Interviewer: The target is ACR, from Archaea: MIDLFRGGTRLCTADVADTFFSRFRGLMLKSGLAEDEGLLIEYSQHLGSKSVHGFFMRFPLDLVFIDSDKRVVEIAELRQWRIYNPRADCRWVLELNAGFAERHGLKVGDVLSFSA

The starting minibinder is: SPEEEMEENMKQFVENFKADMKEAVKEKKKKEGSKKSEKELEEEYMAFFMAYVGPYPGNPEAAKRLIELLKQ

This is the structural model for those sequences.
């Protein structure tokens, strides 16, 4: 797991998904997340689809899309059994509890710090 | 309608899963020199996925339909 920061403030601790199964599995079947818990998915440079799916999910998510400069470029909600297709160019997606971005004032343009 | 939207989402999921799986199989075969065919490796990935989602406690009709689409 790694910590993600905005400025000097820790936002969350996330597991990293960087393989086919870990990226595709995501948080499927999981009963929930703690408020400061997330999953950081790193997109493969060889695979073209950046879609995020909610299939087999038990709860909704906030999706925070992050570009290669570690800047938040897009934020969306993902409901169970839905697909979200990001519009912005991104290298990671951070999956968090639904409503996290609003509760913590996380917005497009924020620059994050993390070692991934 | 909600039913048509769900069906479209399922088909998109299946398309993405199969495309990503095929690429992952090619990489595995290339790196590891497996003597199994790409088809055999795809079947193993599919079987693993089916086993992984088997205990899902929610929405049995959606899960059943998705599994049907994956097997086509």
């Amino acid at each position: 797991m790694i910590d993600l920061f905005r400025g000097g403030t820790r936002l969350c601790t996330a597991d990293v998904a960087d393989t086919f199964f870990s990226r595709f599995r995501g948080l499927m079947l999981k009963s929930g997340l703690a408020e400061d818990e997330g999953l950081l998915i790193e997109y493969s440079q060889h695979l073209g689809s950046k879609s995020v799916h909610g299939f087999f999910m038990r709860f909704p998510l906030d999706l925070v899309f992050i570009d290669s400069d570690k800047r938040v470029v897009e934020i969306a909600e993902l409901r169970q059994w839905r697909i979200y297709n990001p519009r912005a160019d991104c290298r990671w997606v951070l999956e968090l509890n639904a409503g996290f971005a609003e509760r913590h004032g996380l917005k497009v343009g924020d620059v994050l710090s993390f070692s991934a | 309608s909600p039913e048509e939207e769900m069906e479209e989402n399922m088909k998109q999921f299946v398309e993405n899963f199969k495309a990503d799986m095929k690429e992952a199989v090619k990489e595995k075969k290339k790196k590891e020199g497996s003597k199994k065919s790409e088809k055999e490796l795809e079947e193993e990935y599919m079987a693993f996925f089916m086993a992984y989602v088997g205990p899902y406690p929610g929405n049995p009709e959606a899960a059943k339909r998705l599994i049907e689409l994956l097997k086509q």

Designer: All structures and binding effects here are computed predictions, not measurements.

Interviewer: What does Asn59 to Tyr do, in the binder's loop?

Designer: Computed binding is essentially unchanged, so the parent sequence stays. Either side chain touches target Trp81, while binder Tyr56 loses its hydrogen bonds to target Trp81 and the Met57 backbone.

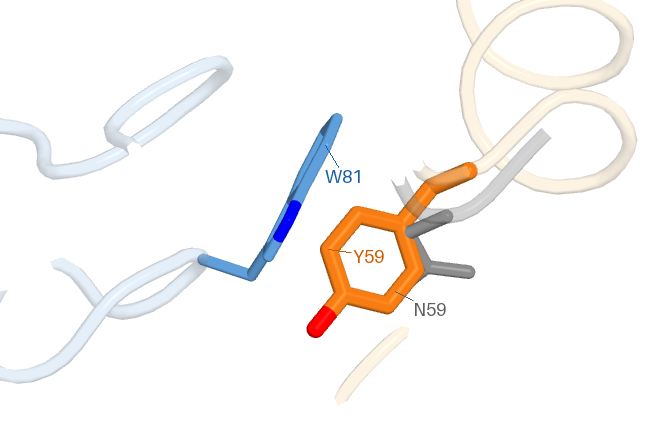
Asn59 to Tyr beside target Trp81, with the old side chain gray, the new one orange and target residues blue. Dashes in these pictures mark polar contacts in a single prediction; only those that persist from model to model count as bonds in the text.

Interviewer: And Asp20 to Asn in helix 1, with Ala63 to Val in helix 3?

Designer: Predicted binding holds level, and neither is kept. Asn20 adds hydrogen bonds to the backbone of target Gly48 and Ser49, and Val63 meets target Phe56 as alanine does. Binder Tyr56 loses its backbone hydrogen bond, possibly offsetting the gains.

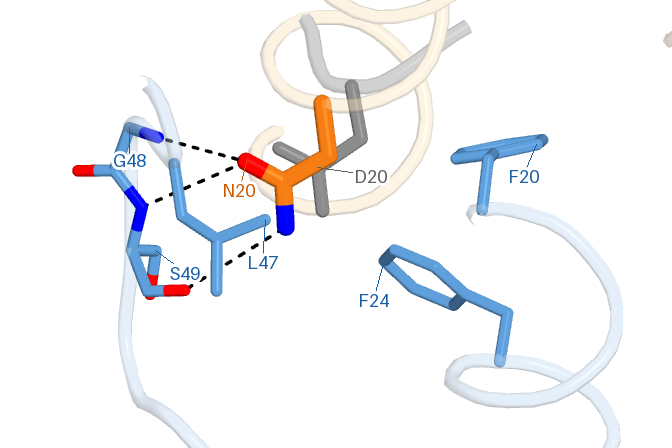
Asp20 to Asn, with target Phe20, Leu47, Gly48 and Ser49.

Interviewer: What about Asn59 to Phe?

Designer: The calculation is indifferent, so Asn59 stays. Like tyrosine, phenylalanine touches target Trp81 and costs binder Tyr56 its hydrogen bonds, suggesting that neighboring rings compete for space.

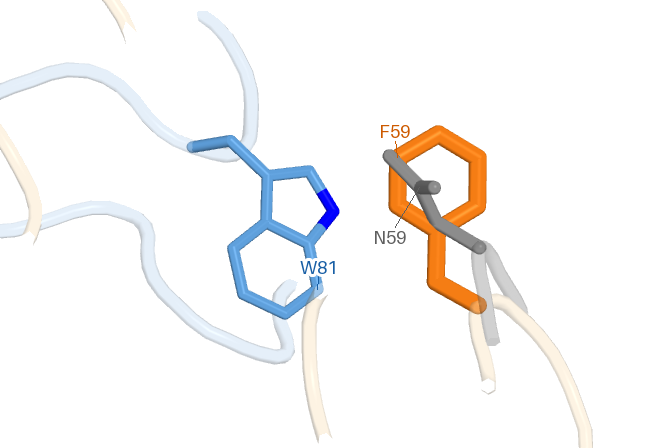
Asn59 to Phe beside target Trp81.

Interviewer: How about Tyr52 to Ile in helix 2, with Tyr56 to Ala in the loop?

Designer: The modelled interface improves, and both enter the parent sequence. Ile52 keeps target Met28 and trades Arg25 and Leu29 for Phe24. Ala56 still touches target Leu29 and Phe56 but gives up Trp81 and the hydrogen bonds. Smaller side chains may let the helices settle better, since binder Asn9 and Asp20 gain hydrogen bonds to the target backbone.

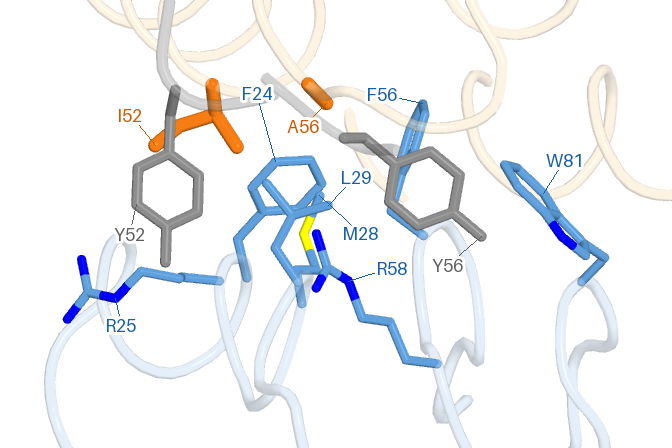
Tyr52 to Ile and Tyr56 to Ala, with target Phe24, Met28, Leu29, Phe56 and Trp81.

Interviewer: Phe48 to Arg in helix 2, with Pro57 to Gly in the loop?

Designer: Predicted binding is weaker, so both are dropped. Phe48 lies against target Phe20, Phe21 and Phe24, whereas arginine retains only Phe21. Gly57 scarcely reaches target Leu29, which proline touches. Either a charge beside aromatic rings or a looser loop could be responsible.

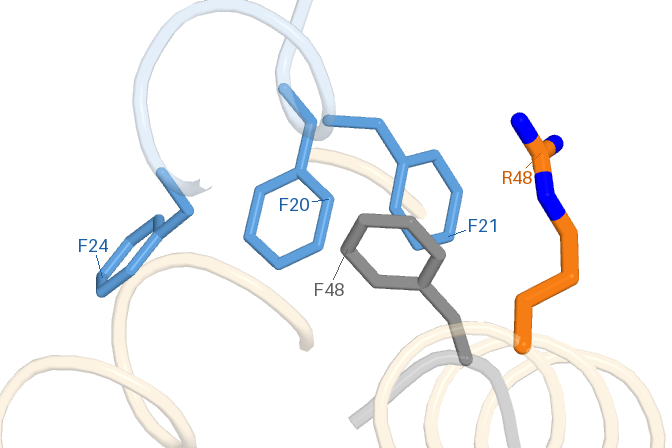
Phe48 to Arg, with target Phe20, Phe21 and Phe24.

Interviewer: What happens with Tyr45 to Phe in helix 2?

Designer: Computed binding hardly moves, and Tyr45 remains. Both rings rest against target Phe20 and Phe21, so the hydroxyl appears dispensable.

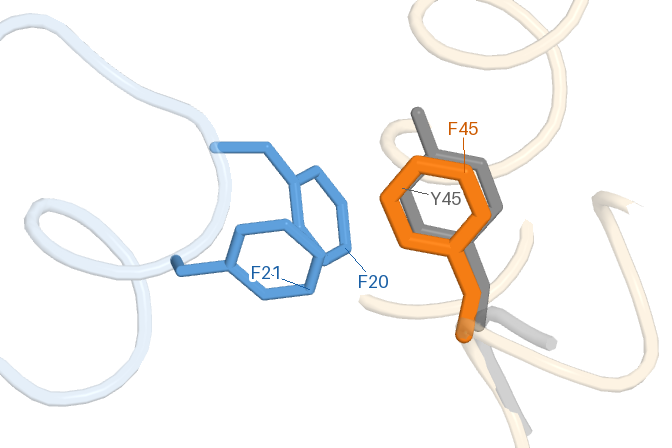
Tyr45 to Phe, with target Phe20 and Phe21.

Interviewer: And Phe13 to Ile in helix 1?

Designer: That is expected to reduce affinity, so Phe13 stays. Isoleucine keeps target His53 and Phe55 and adds Ile83, but loses Phe24. Its shorter, branched shape probably cannot span this patch.

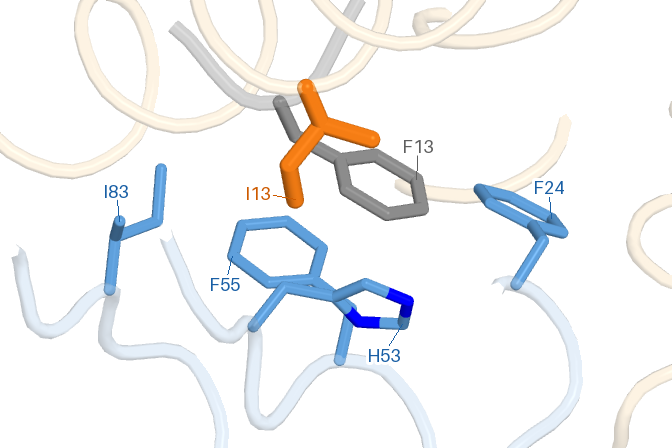
Phe13 to Ile, with target Phe24, His53, Phe55 and Ile83.

Interviewer: Ala19 to Met with Met21 to Gln, both in helix 1?

Designer: The calculation disfavors this variant, and it is set aside. Position 19 only grazes the target loop around Gly48 and Ser49 either way. Polar Gln21 largely loses methionine's hydrophobic contact with target Phe20, a plausible but unisolated cause.

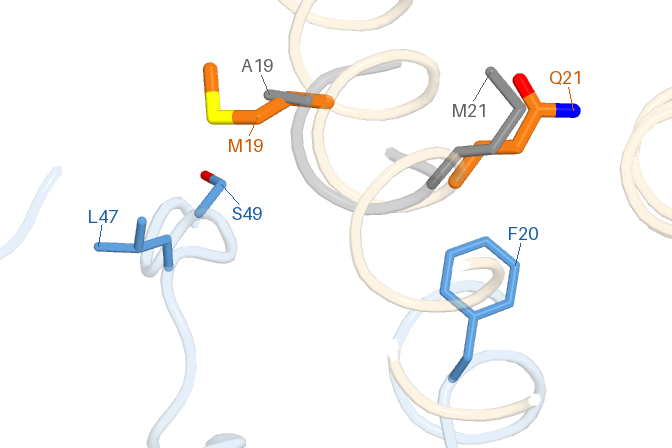
Ala19 to Met and Met21 to Gln, with target Phe20, Leu47 and Ser49.

Interviewer: What about Asn9 to Trp in helix 1, with Phe48 to Tyr?

Designer: Computed binding goes down sharply, so neither is kept. Trp9 keeps target Phe55 and reaches Arg82 and Ile83, but forfeits asparagine's hydrogen bond to the Trp81 backbone. The salt bridge from binder Glu5 to target Arg82 also disappears, perhaps crowded out, and Tyr48 loses target Phe20.

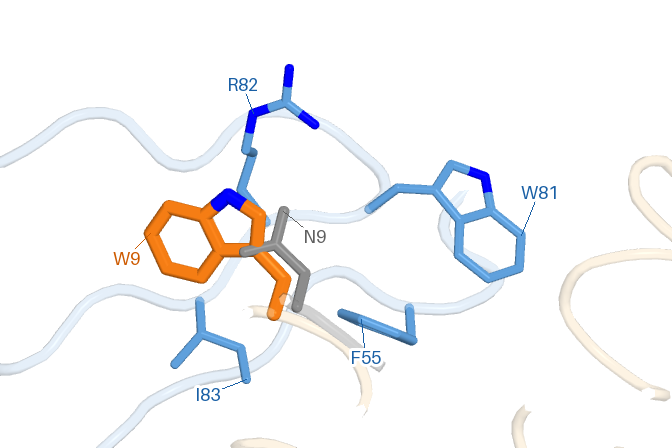
Asn9 to Trp, with target Phe55, Trp81, Arg82 and Ile83.

Interviewer: Ala24 to Ile in helix 1, with Phe48 to Trp?

Designer: The modelled interface deteriorates, and the parent sequence stands. Ile24 touches target Phe20 as alanine does, while Trp48 exchanges Phe20 for Arg25. Binder Asp20 loses its hydrogen bond to the target's Ser49 backbone, so added bulk may disturb the fit.

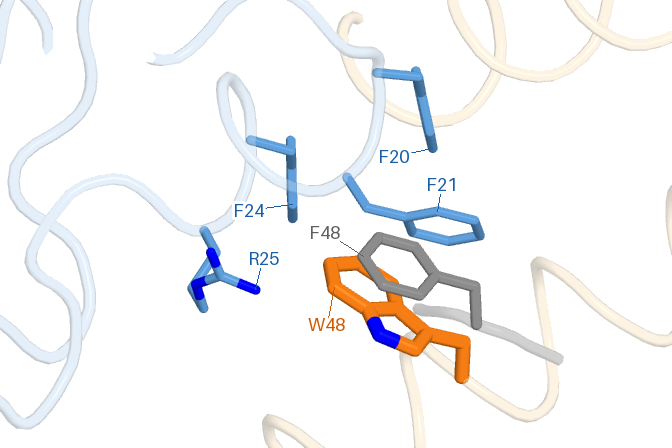
Phe48 to Trp, with target Phe20, Phe21, Phe24 and Arg25.

Interviewer: What does Asn59 to Tyr do in the current parent sequence?

Designer: Predicted binding is much stronger, and the mutation is carried forward. Asparagine touches only target Trp81, but tyrosine now reaches Leu29 and Phe56 too. Binder Tyr56 used to contact those same residues, so shrinking it probably made room. A mutation's value can depend on its neighbors.

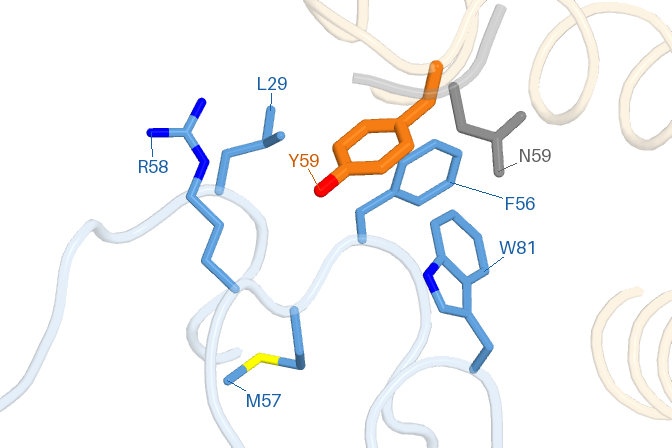
Asn59 to Tyr, with target Leu29, Phe56 and Trp81.

Interviewer: And Asp20 to Asn, with Ala62 to Ile in helix 3?

Designer: The pair is expected to enhance affinity and joins the parent sequence. Asn20 shifts from target Phe20 to Leu47 and Ser49, adding a hydrogen bond to the Gly48 backbone, perhaps because an amide can donate as well as accept. Ile62 offers target Trp81 more hydrophobic surface than alanine. Asn20 made no net difference alongside Val63, so the credit cannot be assigned.

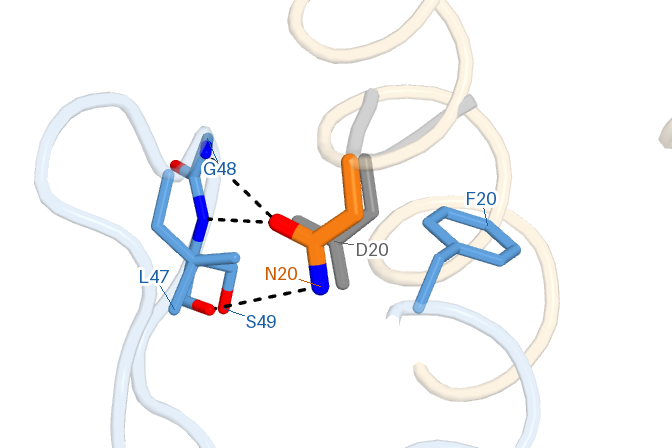
Asp20 to Asn, with target Phe20, Leu47, Gly48 and Ser49.

Interviewer: Gln12 to Asn with Phe13 to Leu, in helix 1?

Designer: Predicted binding is about the same, and neither is adopted. The shorter Asn12 nearly loses target Ile83. Leu13 loses it too, but keeps target His53, Phe55 and, unlike isoleucine, Phe24. Reaching Phe24 may matter more than being aromatic.

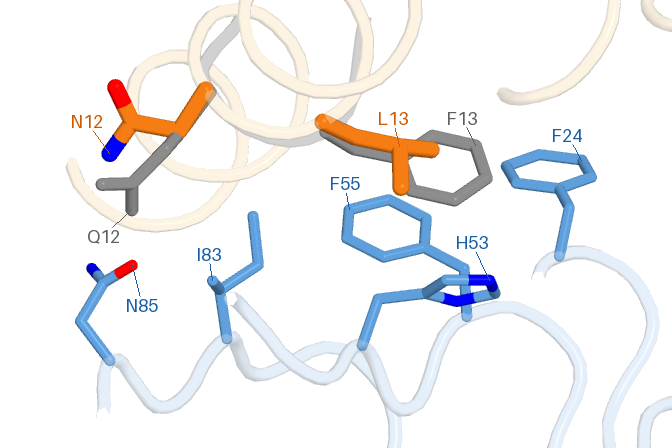
Gln12 to Asn and Phe13 to Leu, with target Phe24, His53, Phe55 and Ile83.

Interviewer: How about Met10 to Tyr and Phe17 to Met, also in helix 1?

Designer: The calculation strongly disfavors them, so both are discarded. Tyr10 touches target Phe55 as methionine does, while Met17 keeps target Phe24 but loses Phe20. The missing ring or the bulkier tyrosine could be to blame.

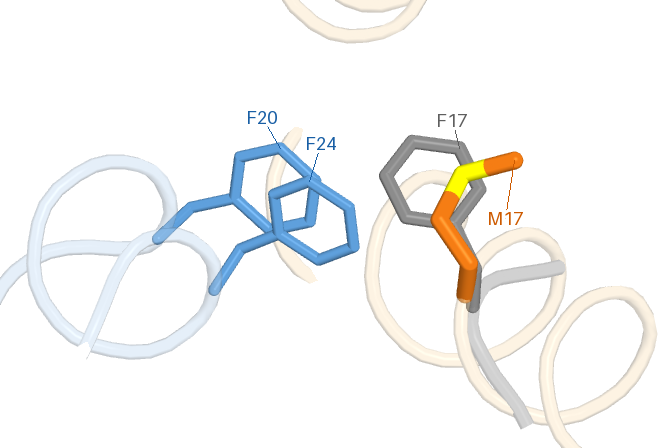
Phe17 to Met, with target Phe20 and Phe24.

Interviewer: Leu66 to Phe in helix 3?

Designer: Computed binding drops steeply, and Leu66 stays. Both side chains meet target Phe55 and Phe56, and binder Glu27 loses target His46. These contacts hardly explain so large a drop, though the ring may be too bulky.

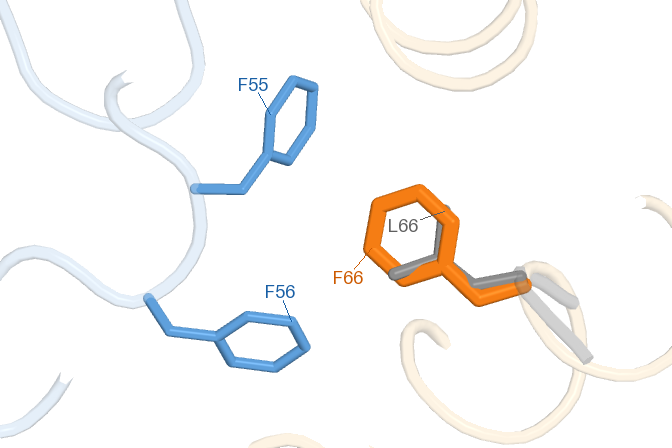
Leu66 to Phe, with target Phe55 and Phe56.

Interviewer: Phe17 to Val together with Phe48 to Tyr?

Designer: Predicted binding is far weaker, so the parent sequence is retained. Val17 loses target Phe20, as methionine does, and Tyr48 keeps target Phe21 but loses Phe24. Both changes seem to thin the contact with this aromatic cluster.

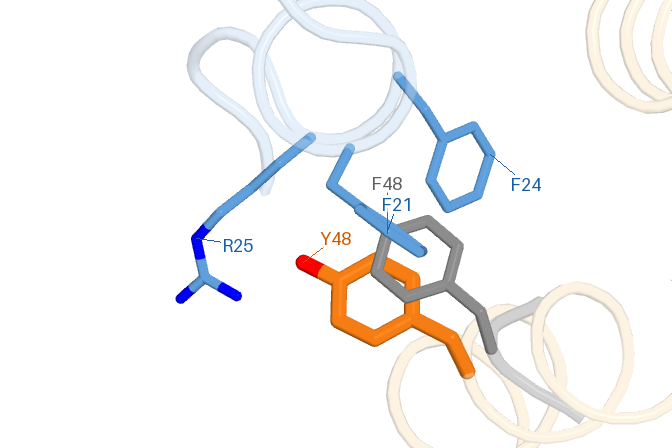
Phe48 to Tyr, with target Phe21, Phe24 and Arg25.

Interviewer: And Glu5 to Asp with Met6 to Tyr, early in helix 1?

Designer: The modelled interface deteriorates, and neither is kept. Aspartate retains the charge but loses the salt bridge to target Arg82, probably because it is too short. Tyr6 touches target Trp81 just as methionine does.

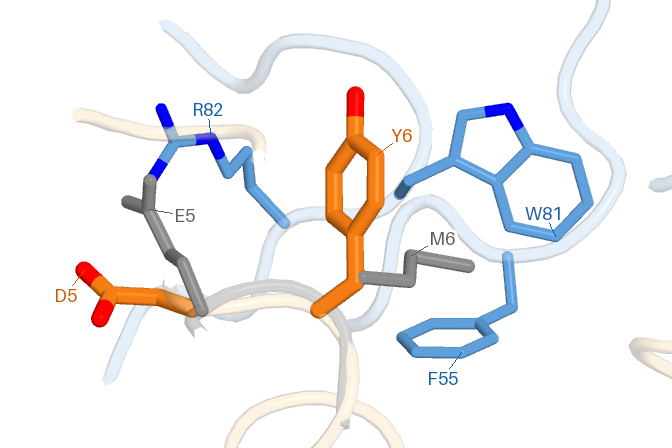
Glu5 to Asp and Met6 to Tyr, with target Phe55, Trp81 and Arg82.

Interviewer: Which design comes out best?

Designer: The one carrying Asp20 to Asn, Tyr52 to Ile, Tyr56 to Ala, Asn59 to Tyr and Ala62 to Ile. Its predicted binding is much stronger than the starting design's, with a confidently modelled interface: SPEEEMEENMKQFVENFKANMKEAVKEKKKKEGSKKSEKELEEEYMAFFMAIVGPAPGYPEIAKRLIELLKQ

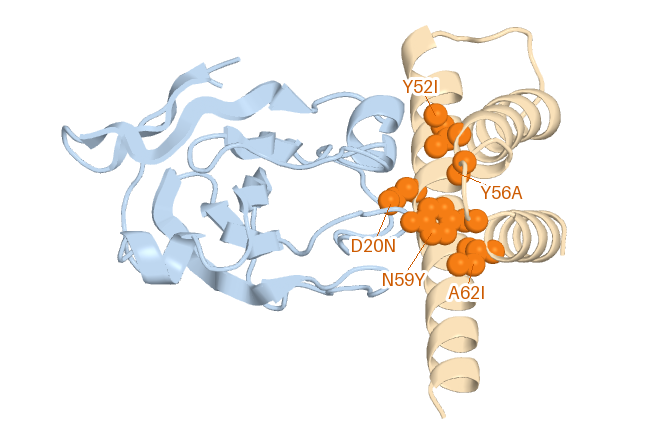
The final complex, with the target pale blue, the binder pale orange and side chains that differ from the start as orange spheres.

Interviewer: What does this target want from a binder?

Designer: The predictions favor close hydrophobic cover of its aromatic patches. Target Phe20, Phe21 and Phe24 suit phenylalanines at binder positions 17 and 48 and a ring at 45, with Ile52 alongside and Phe or perhaps Leu at 13. Target Phe55, Phe56 and Trp81 suit Leu66, Ile62 and especially Tyr59, apparently provided position 56 is small.

At the edges, they favor polar groups with the right reach: binder Glu5 to target Arg82, binder Asn9 to the target's Trp81 backbone, and binder Asn20 to the target's Gly48 and Ser49 backbone.

The clearest things to avoid are Phe at binder position 66 and Ile at 13. Variants that replace Phe17 or Phe48, shorten Glu5, enlarge Asn9 or make Met21 polar are also disfavored, though each of those mutations appears only alongside another.